The target was a small UPF0033 domain-containing protein from Pseudomonadota, and the sequence used may represent just one domain of it. The site lay along a lysine-rich helix and extended onto the neighbouring N-terminal strand and its loops.

Target sequence: MADLTIDAKGTNCPIPILKAKKAITTLPKGAVLEILATDPGALPDFQAFCRSTGNTLLEHEETAGTYRFLIKHTSA

The starting binder was an antibody Fv: VH: QVQLVQSGAEVKKPGASVKVSCKASGYTFTSYPMHWVRQAPGQGLEWMGRIFLKSGDTKYAPRLQDRVTMTRDTSTSTVYMELSSLRSEDTAVYYCARENDMTLGYWGQGTTVTVSS VL: DVVMTQSPLSLPVTLGQPASISCKSSQSLVDDDGDNLINWFQQRPGQSPRRLIYWGSNRDSGVPDRFSGSGSGTDFTLKISRVEAEDVGVYYCMQLKNNLFTFGQGTRLEIK

Numbering runs sequentially along each chain. All the structures and outcomes here come from computation, and none has been checked by experiment.

In the starting model, VH covered the target's N-terminal strand and reached across to the helix, while VL faced the target's K19, K21 and K22 with aspartates and aromatic rings. Each round made one edit to the template, meaning the best design so far, and was judged against it.

Round 1 tried VH S31R, in CDR-H1, which scored below the template. The serine had made a backbone-to-backbone hydrogen bond with target T5. Arginine could in principle make the same bond, but the variant was not placed reliably enough to show what its long side chain did.

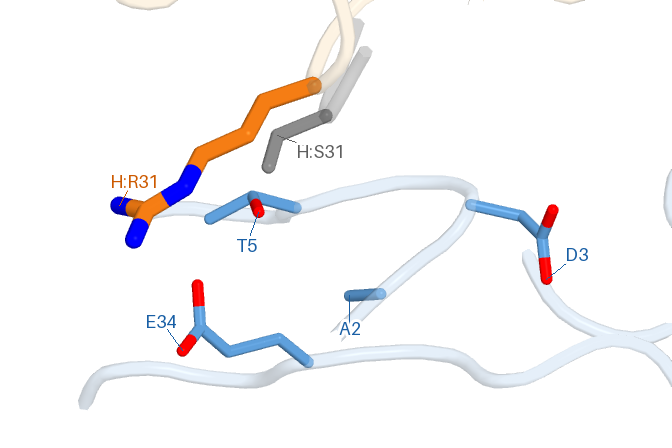
VH S31R near target A2, D3, T5 and E34, with the old side chain in gray, the new one in orange and target residues in blue. The close-ups each come from a single predicted structure, whose polar contacts are dashed; the discussion ignores those that don't recur across predictions.

In round 2, VH S31G ranked about level with the template. The backbone bond to target T5 survived, and neighbouring VH T30 picked up a contact with target M1. The serine hydroxyl therefore seemed dispensable, but removing it brought no clear advantage, and serine stayed.

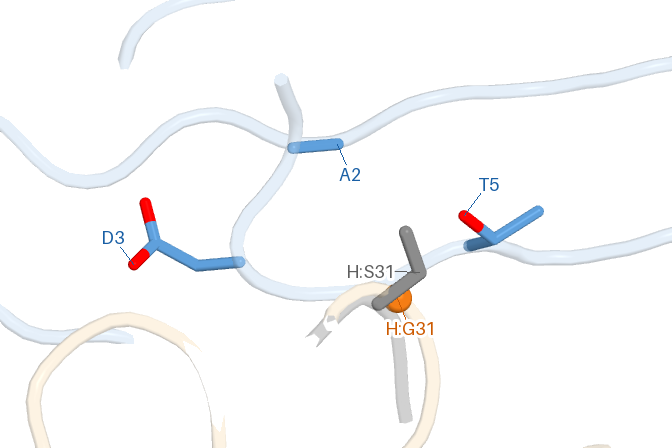
VH S31G beside target A2, D3 and T5.

Round 3 moved to CDR-L3 with VL N99G, a predicted loss. The asparagine had rested against target T26 at the end of the helix. The glycine variant's binding geometry was uncertain, so lost packing and a looser loop were only plausible explanations.

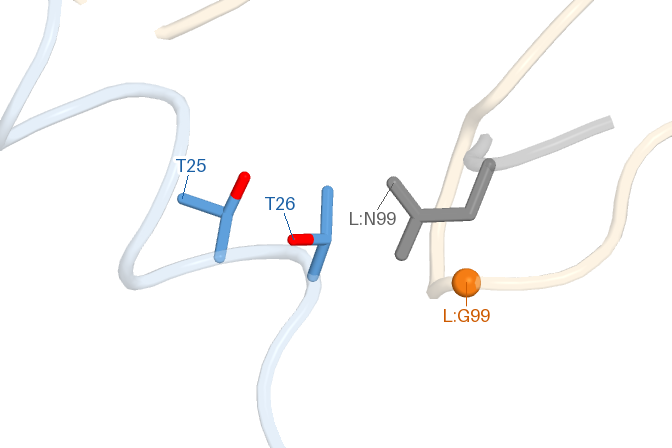
VL N99G with target T25 and T26.

VH F52Y, in CDR-H2, ranked lower in round 4. The phenylalanine had lain across target T26, L27 and P28, where the helix runs into a loop. An added hydroxyl may have been hard to accommodate there, although no dependable structure emerged to confirm that.

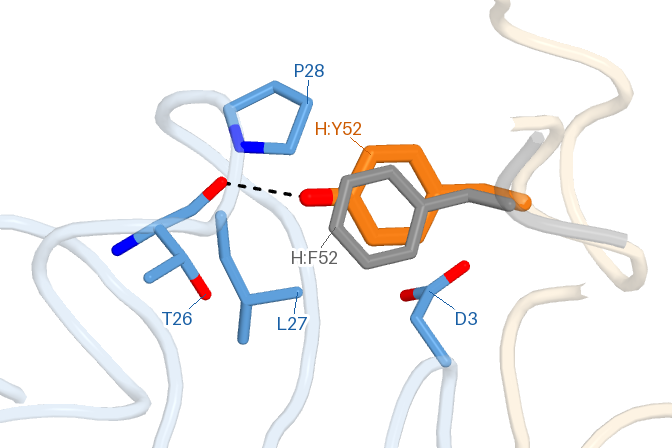
VH F52Y alongside target D3, T26, L27 and P28.

Round 5 returned to CDR-H1 with VH S31I, and it scored below the template. The model could not settle on a bound arrangement, leaving the fate of the bond to target T5 unknown. Taken with arginine and glycine, the result suggested that this position preferred a small residue.

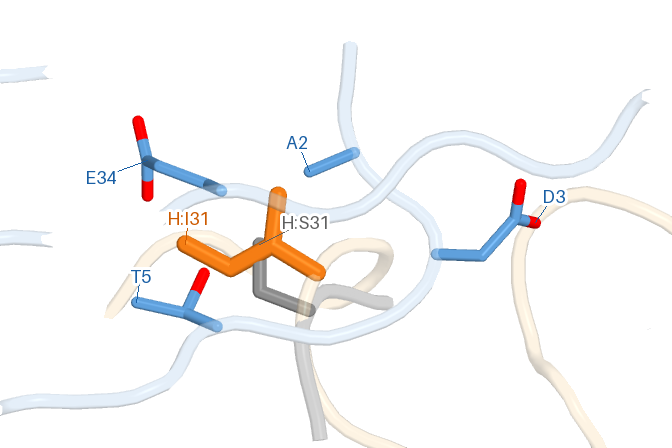
VH S31I near target A2, D3, T5 and E34.

In round 6, the CDR-L1 edit VL D31Q gave a large predicted loss. The aspartate had formed a salt bridge with target K22. Glutamine is both neutral and longer, and either difference could have mattered; its own contacts could not be assigned with confidence.

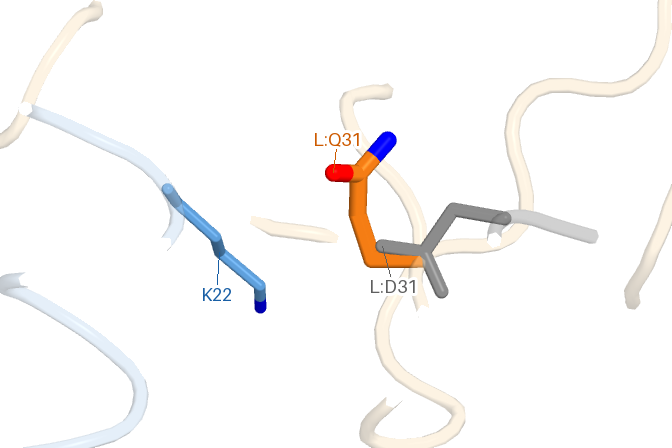
VL D31Q and target K22.

Round 7 tested VL N99Q in CDR-L3, with essentially no change in rank. Glutamine leaned on target T26 as asparagine had. Set beside the glycine result, this implied that having a side chain against the threonine mattered more than its exact length. The starting design remained the template.

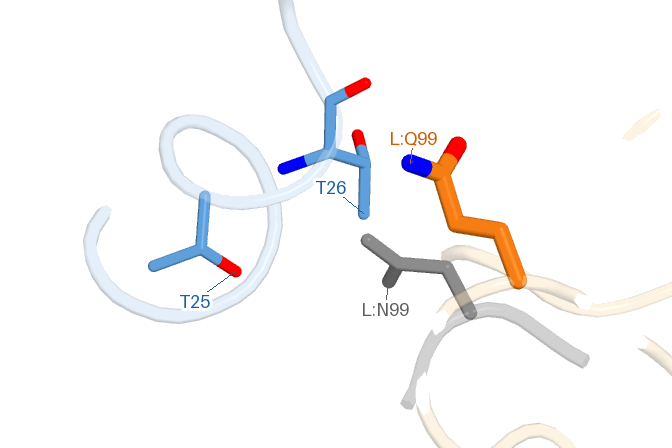
VL N99Q beside target T25 and T26.

VL D35T, in CDR-L1, scored far above the template in round 8 and was carried forward. The aspartate had lain against target K22 and formed a salt bridge with it; threonine kept the packing and hydrogen-bonded to the lysine instead. Around it, VL D31 and D32 gained salt bridges to target K21 and VL W55 reached target I15, while VH K54 lost its packing against target M1.

Giving up a salt bridge to a lysine-rich helix might seem costly, but this loop already carried aspartates at VL 31, 32 and 33. Removing a nearby negative charge may have eased repulsion within the loop and let the others pair more effectively, while the threonine hydroxyl still gave target K22 a polar partner.

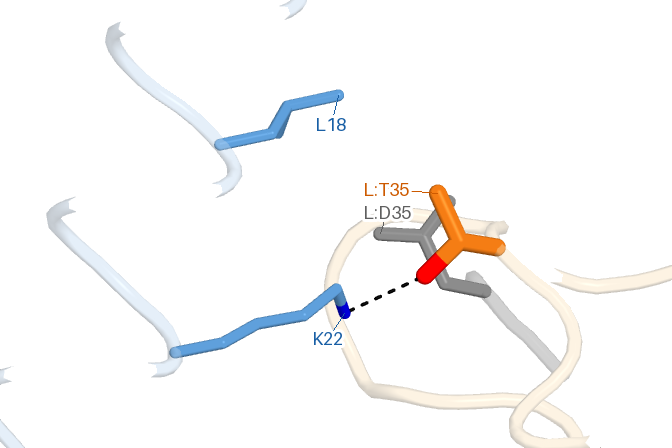
VL D35T with target L18 and K22.

Round 9 made VL D32E in the same loop, and it ranked lower than the new template. Where aspartate had formed a salt bridge with target K21, glutamate only grazed it, and VL D31 lost its bridge to that lysine too. Since the charge was unchanged, the extra methylene probably put the carboxylate out of position.

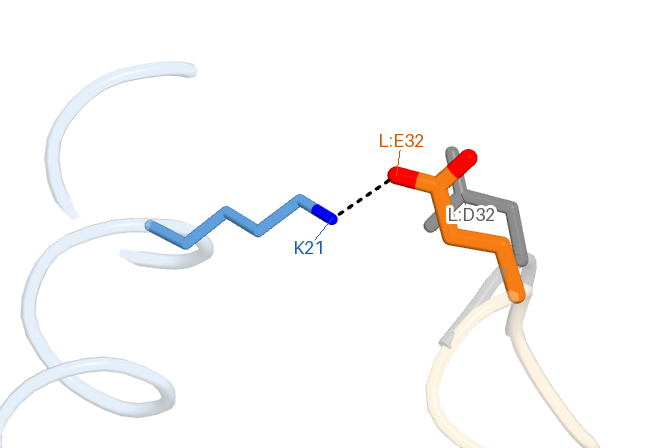
VL D32E and target K21.

In round 10, VL W55M in CDR-L2 ranked far lower. The tryptophan had spread over target I15, L18, K19 and K22, whereas methionine reached only K22. VH D101 and M102 also stopped packing against target K19, and VL D31 lost its bridge to target K21. A broad indole suits a surface built from aliphatic residues and lysine stems, and a thin, flexible side chain apparently could neither cover it nor support the neighbouring contacts.

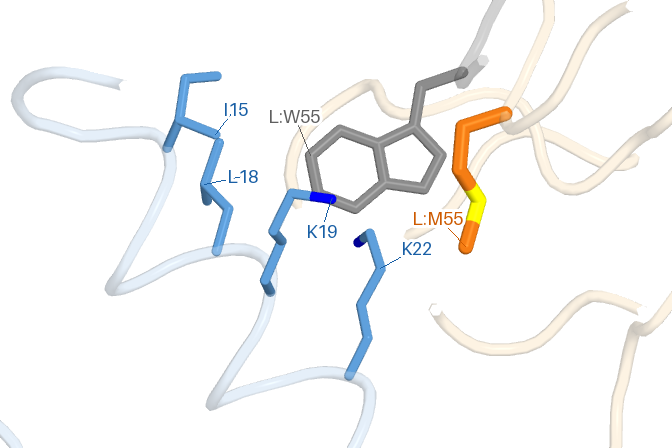
VL W55M alongside target I15, L18, K19 and K22.

Round 11 brought VH D101E, in CDR-H3, and a large predicted loss. The aspartate had both nestled against target K19 and paired with its charge. Glutamate preserved the salt bridge but not the packing, and VH M102 came away from that lysine as well. The shorter acid seemed to allow a close fit that charge alone could not replace.

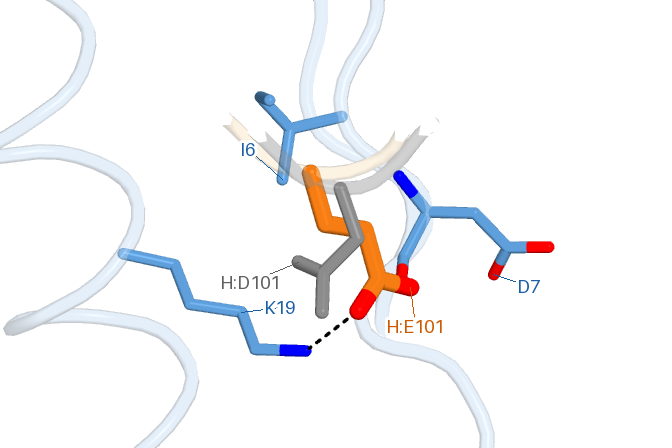
VH D101E near target I6, D7 and K19.

VH G105A, further along CDR-H3, scored below the template in round 12. Neither residue made steady contact with the target, yet VH M102 again lost its packing against target K19. The effect was presumably indirect, with the added methyl group crowding the loop or restricting its backbone.

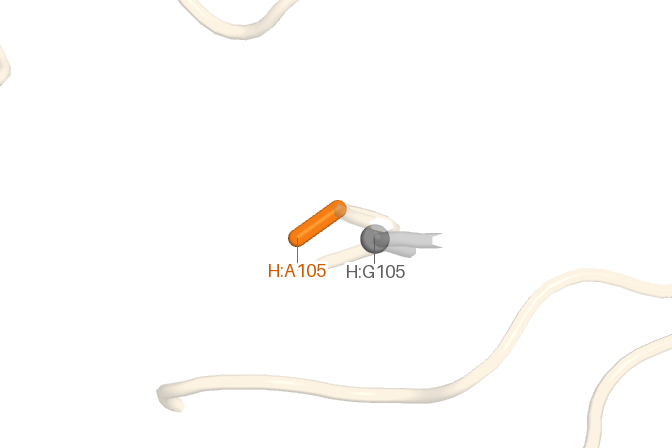
VH G105A, with no target residue close enough to be drawn.

Round 13 tried VH E99D, at the base of CDR-H3, for a predicted gain, and the edit joined VL D35T in the template. Both acids merely brushed target L4, and the only contact change was that VL L37 no longer lay against target K22. The contacts did not explain this result.

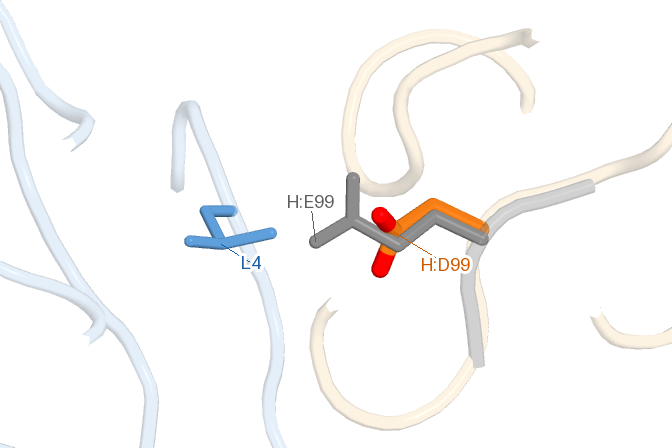
VH E99D and target L4.

In round 14, the CDR-H2 edit VH K54G scored far below the updated template. The lysine had hydrogen-bonded to the backbone of target M1 and lain along target D3 in a salt bridge; glycine was left with a marginal touch on D3. VH M102 also lost target I6, K19 and K22, although VH D101 picked up I6. Releasing the target's N-terminus may thus have shifted CDR-H3 as well.

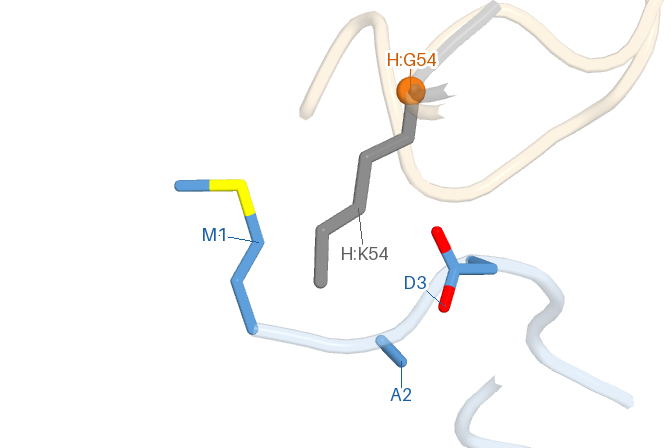
VH K54G beside target M1, A2 and D3.

Round 15 tested VH S31D in CDR-H1, which ranked lower. Aspartate retained the backbone bond to target T5 and added a hydrogen bond to the backbone of target A2, but it sat close to target E34. Repulsion between the acids may have outweighed the new bond. Like arginine and isoleucine, it was also larger than serine.

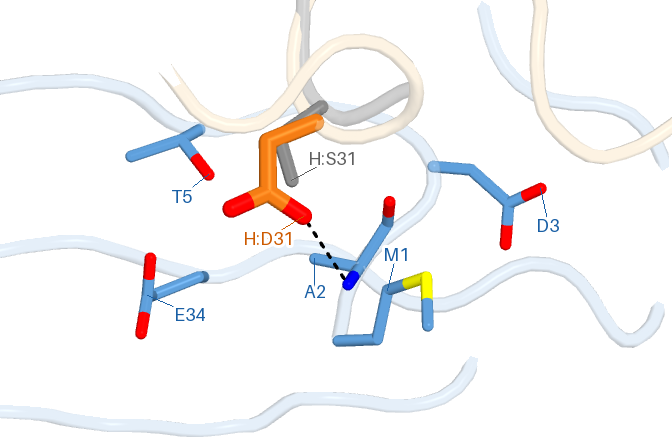
VH S31D with target M1, A2, D3, T5 and E34.

VL D31E, in CDR-L1, produced a large predicted loss in round 16. The aspartate had bridged target K21 and K22, while glutamate scarcely met K22. VL D33 lost its packing against target K21, though VL L37 regained contact with target K22. Glutamine and glutamate had now both fared badly here, which suggested that negative charge was not enough without aspartate's short reach.

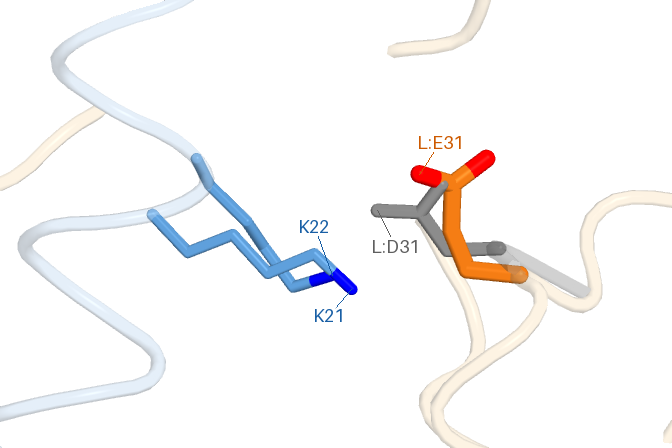
VL D31E near target K21 and K22.

Round 17 made VH F52L in CDR-H2, and it ranked far lower. In this template the phenylalanine covered target T26 and L27; leucine lay on L27 and P28 instead. VH R50 gained a hydrogen bond to the backbone of target T26, VH D101 met target I6 and VL L37 met target K22, but VH M102 lost target I6, K19 and A23. The new contacts apparently did not make up for that central packing. With tyrosine also disfavored, the plain phenyl ring looked the best fit of those tried.

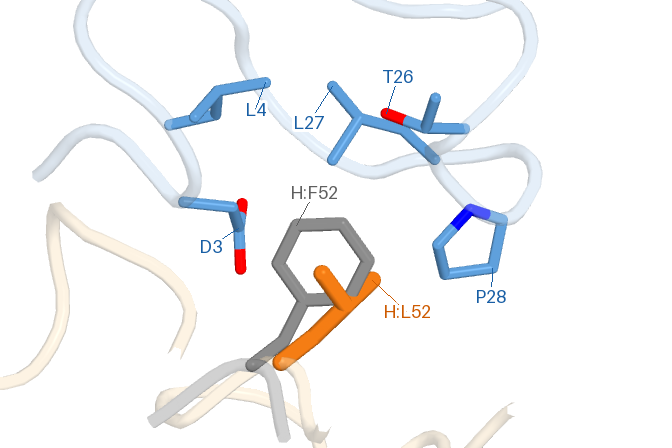
VH F52L alongside target D3, L4, T26, L27 and P28.

The best design overall carried VL D35T and VH E99D. It ranked far higher than the start, and its interface was predicted with confidence.

Its sequence was: VH: QVQLVQSGAEVKKPGASVKVSCKASGYTFTSYPMHWVRQAPGQGLEWMGRIFLKSGDTKYAPRLQDRVTMTRDTSTSTVYMELSSLRSEDTAVYYCARDNDMTLGYWGQGTTVTVSS VL: DVVMTQSPLSLPVTLGQPASISCKSSQSLVDDDGTNLINWFQQRPGQSPRRLIYWGSNRDSGVPDRFSGSGSGTDFTLKISRVEAEDVGVYYCMQLKNNLFTFGQGTRLEIK

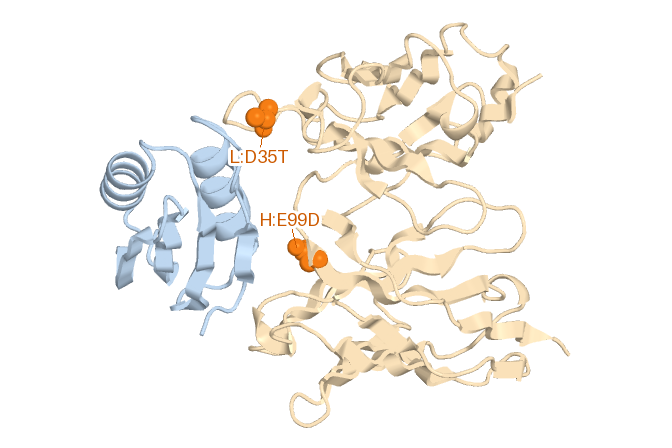
The whole final complex, with the target in pale blue, the binder in pale orange and the side chains from VL D35T and VH E99D as orange spheres.

The predictions favored a binder that met the target's helical lysines with short acids and broad packing. That meant aspartates at VL 31 and 32, alongside the unedited VL D33, facing target K21 and K22, with a neutral threonine at VL 35. It also meant tryptophan at VL 55 across the helix and aspartate at VH 101 against target K19. VH M102, never edited itself, lay between strand and helix, and several lower-ranking variants lost some of its packing. At the edges of the site, the models favored phenylalanine at VH 52 on target T26 and L27, lysine at VH 54 for target M1 and D3, serine or glycine at VH 31 beside target T5, and asparagine or glutamine at VL 99 on target T26. Behind the contacts, they preferred aspartate at VH 99 and glycine at VH 105.

They argued against lengthening the lysine-facing aspartates, replacing the aromatic residues at VH 52 and VL 55, stripping the side chain from VH 54 or VL 99, and adding bulk or charge at VH 31. Although the helix was strongly positive, the placement of the binder's acids appeared to matter more to predicted binding than their total charge.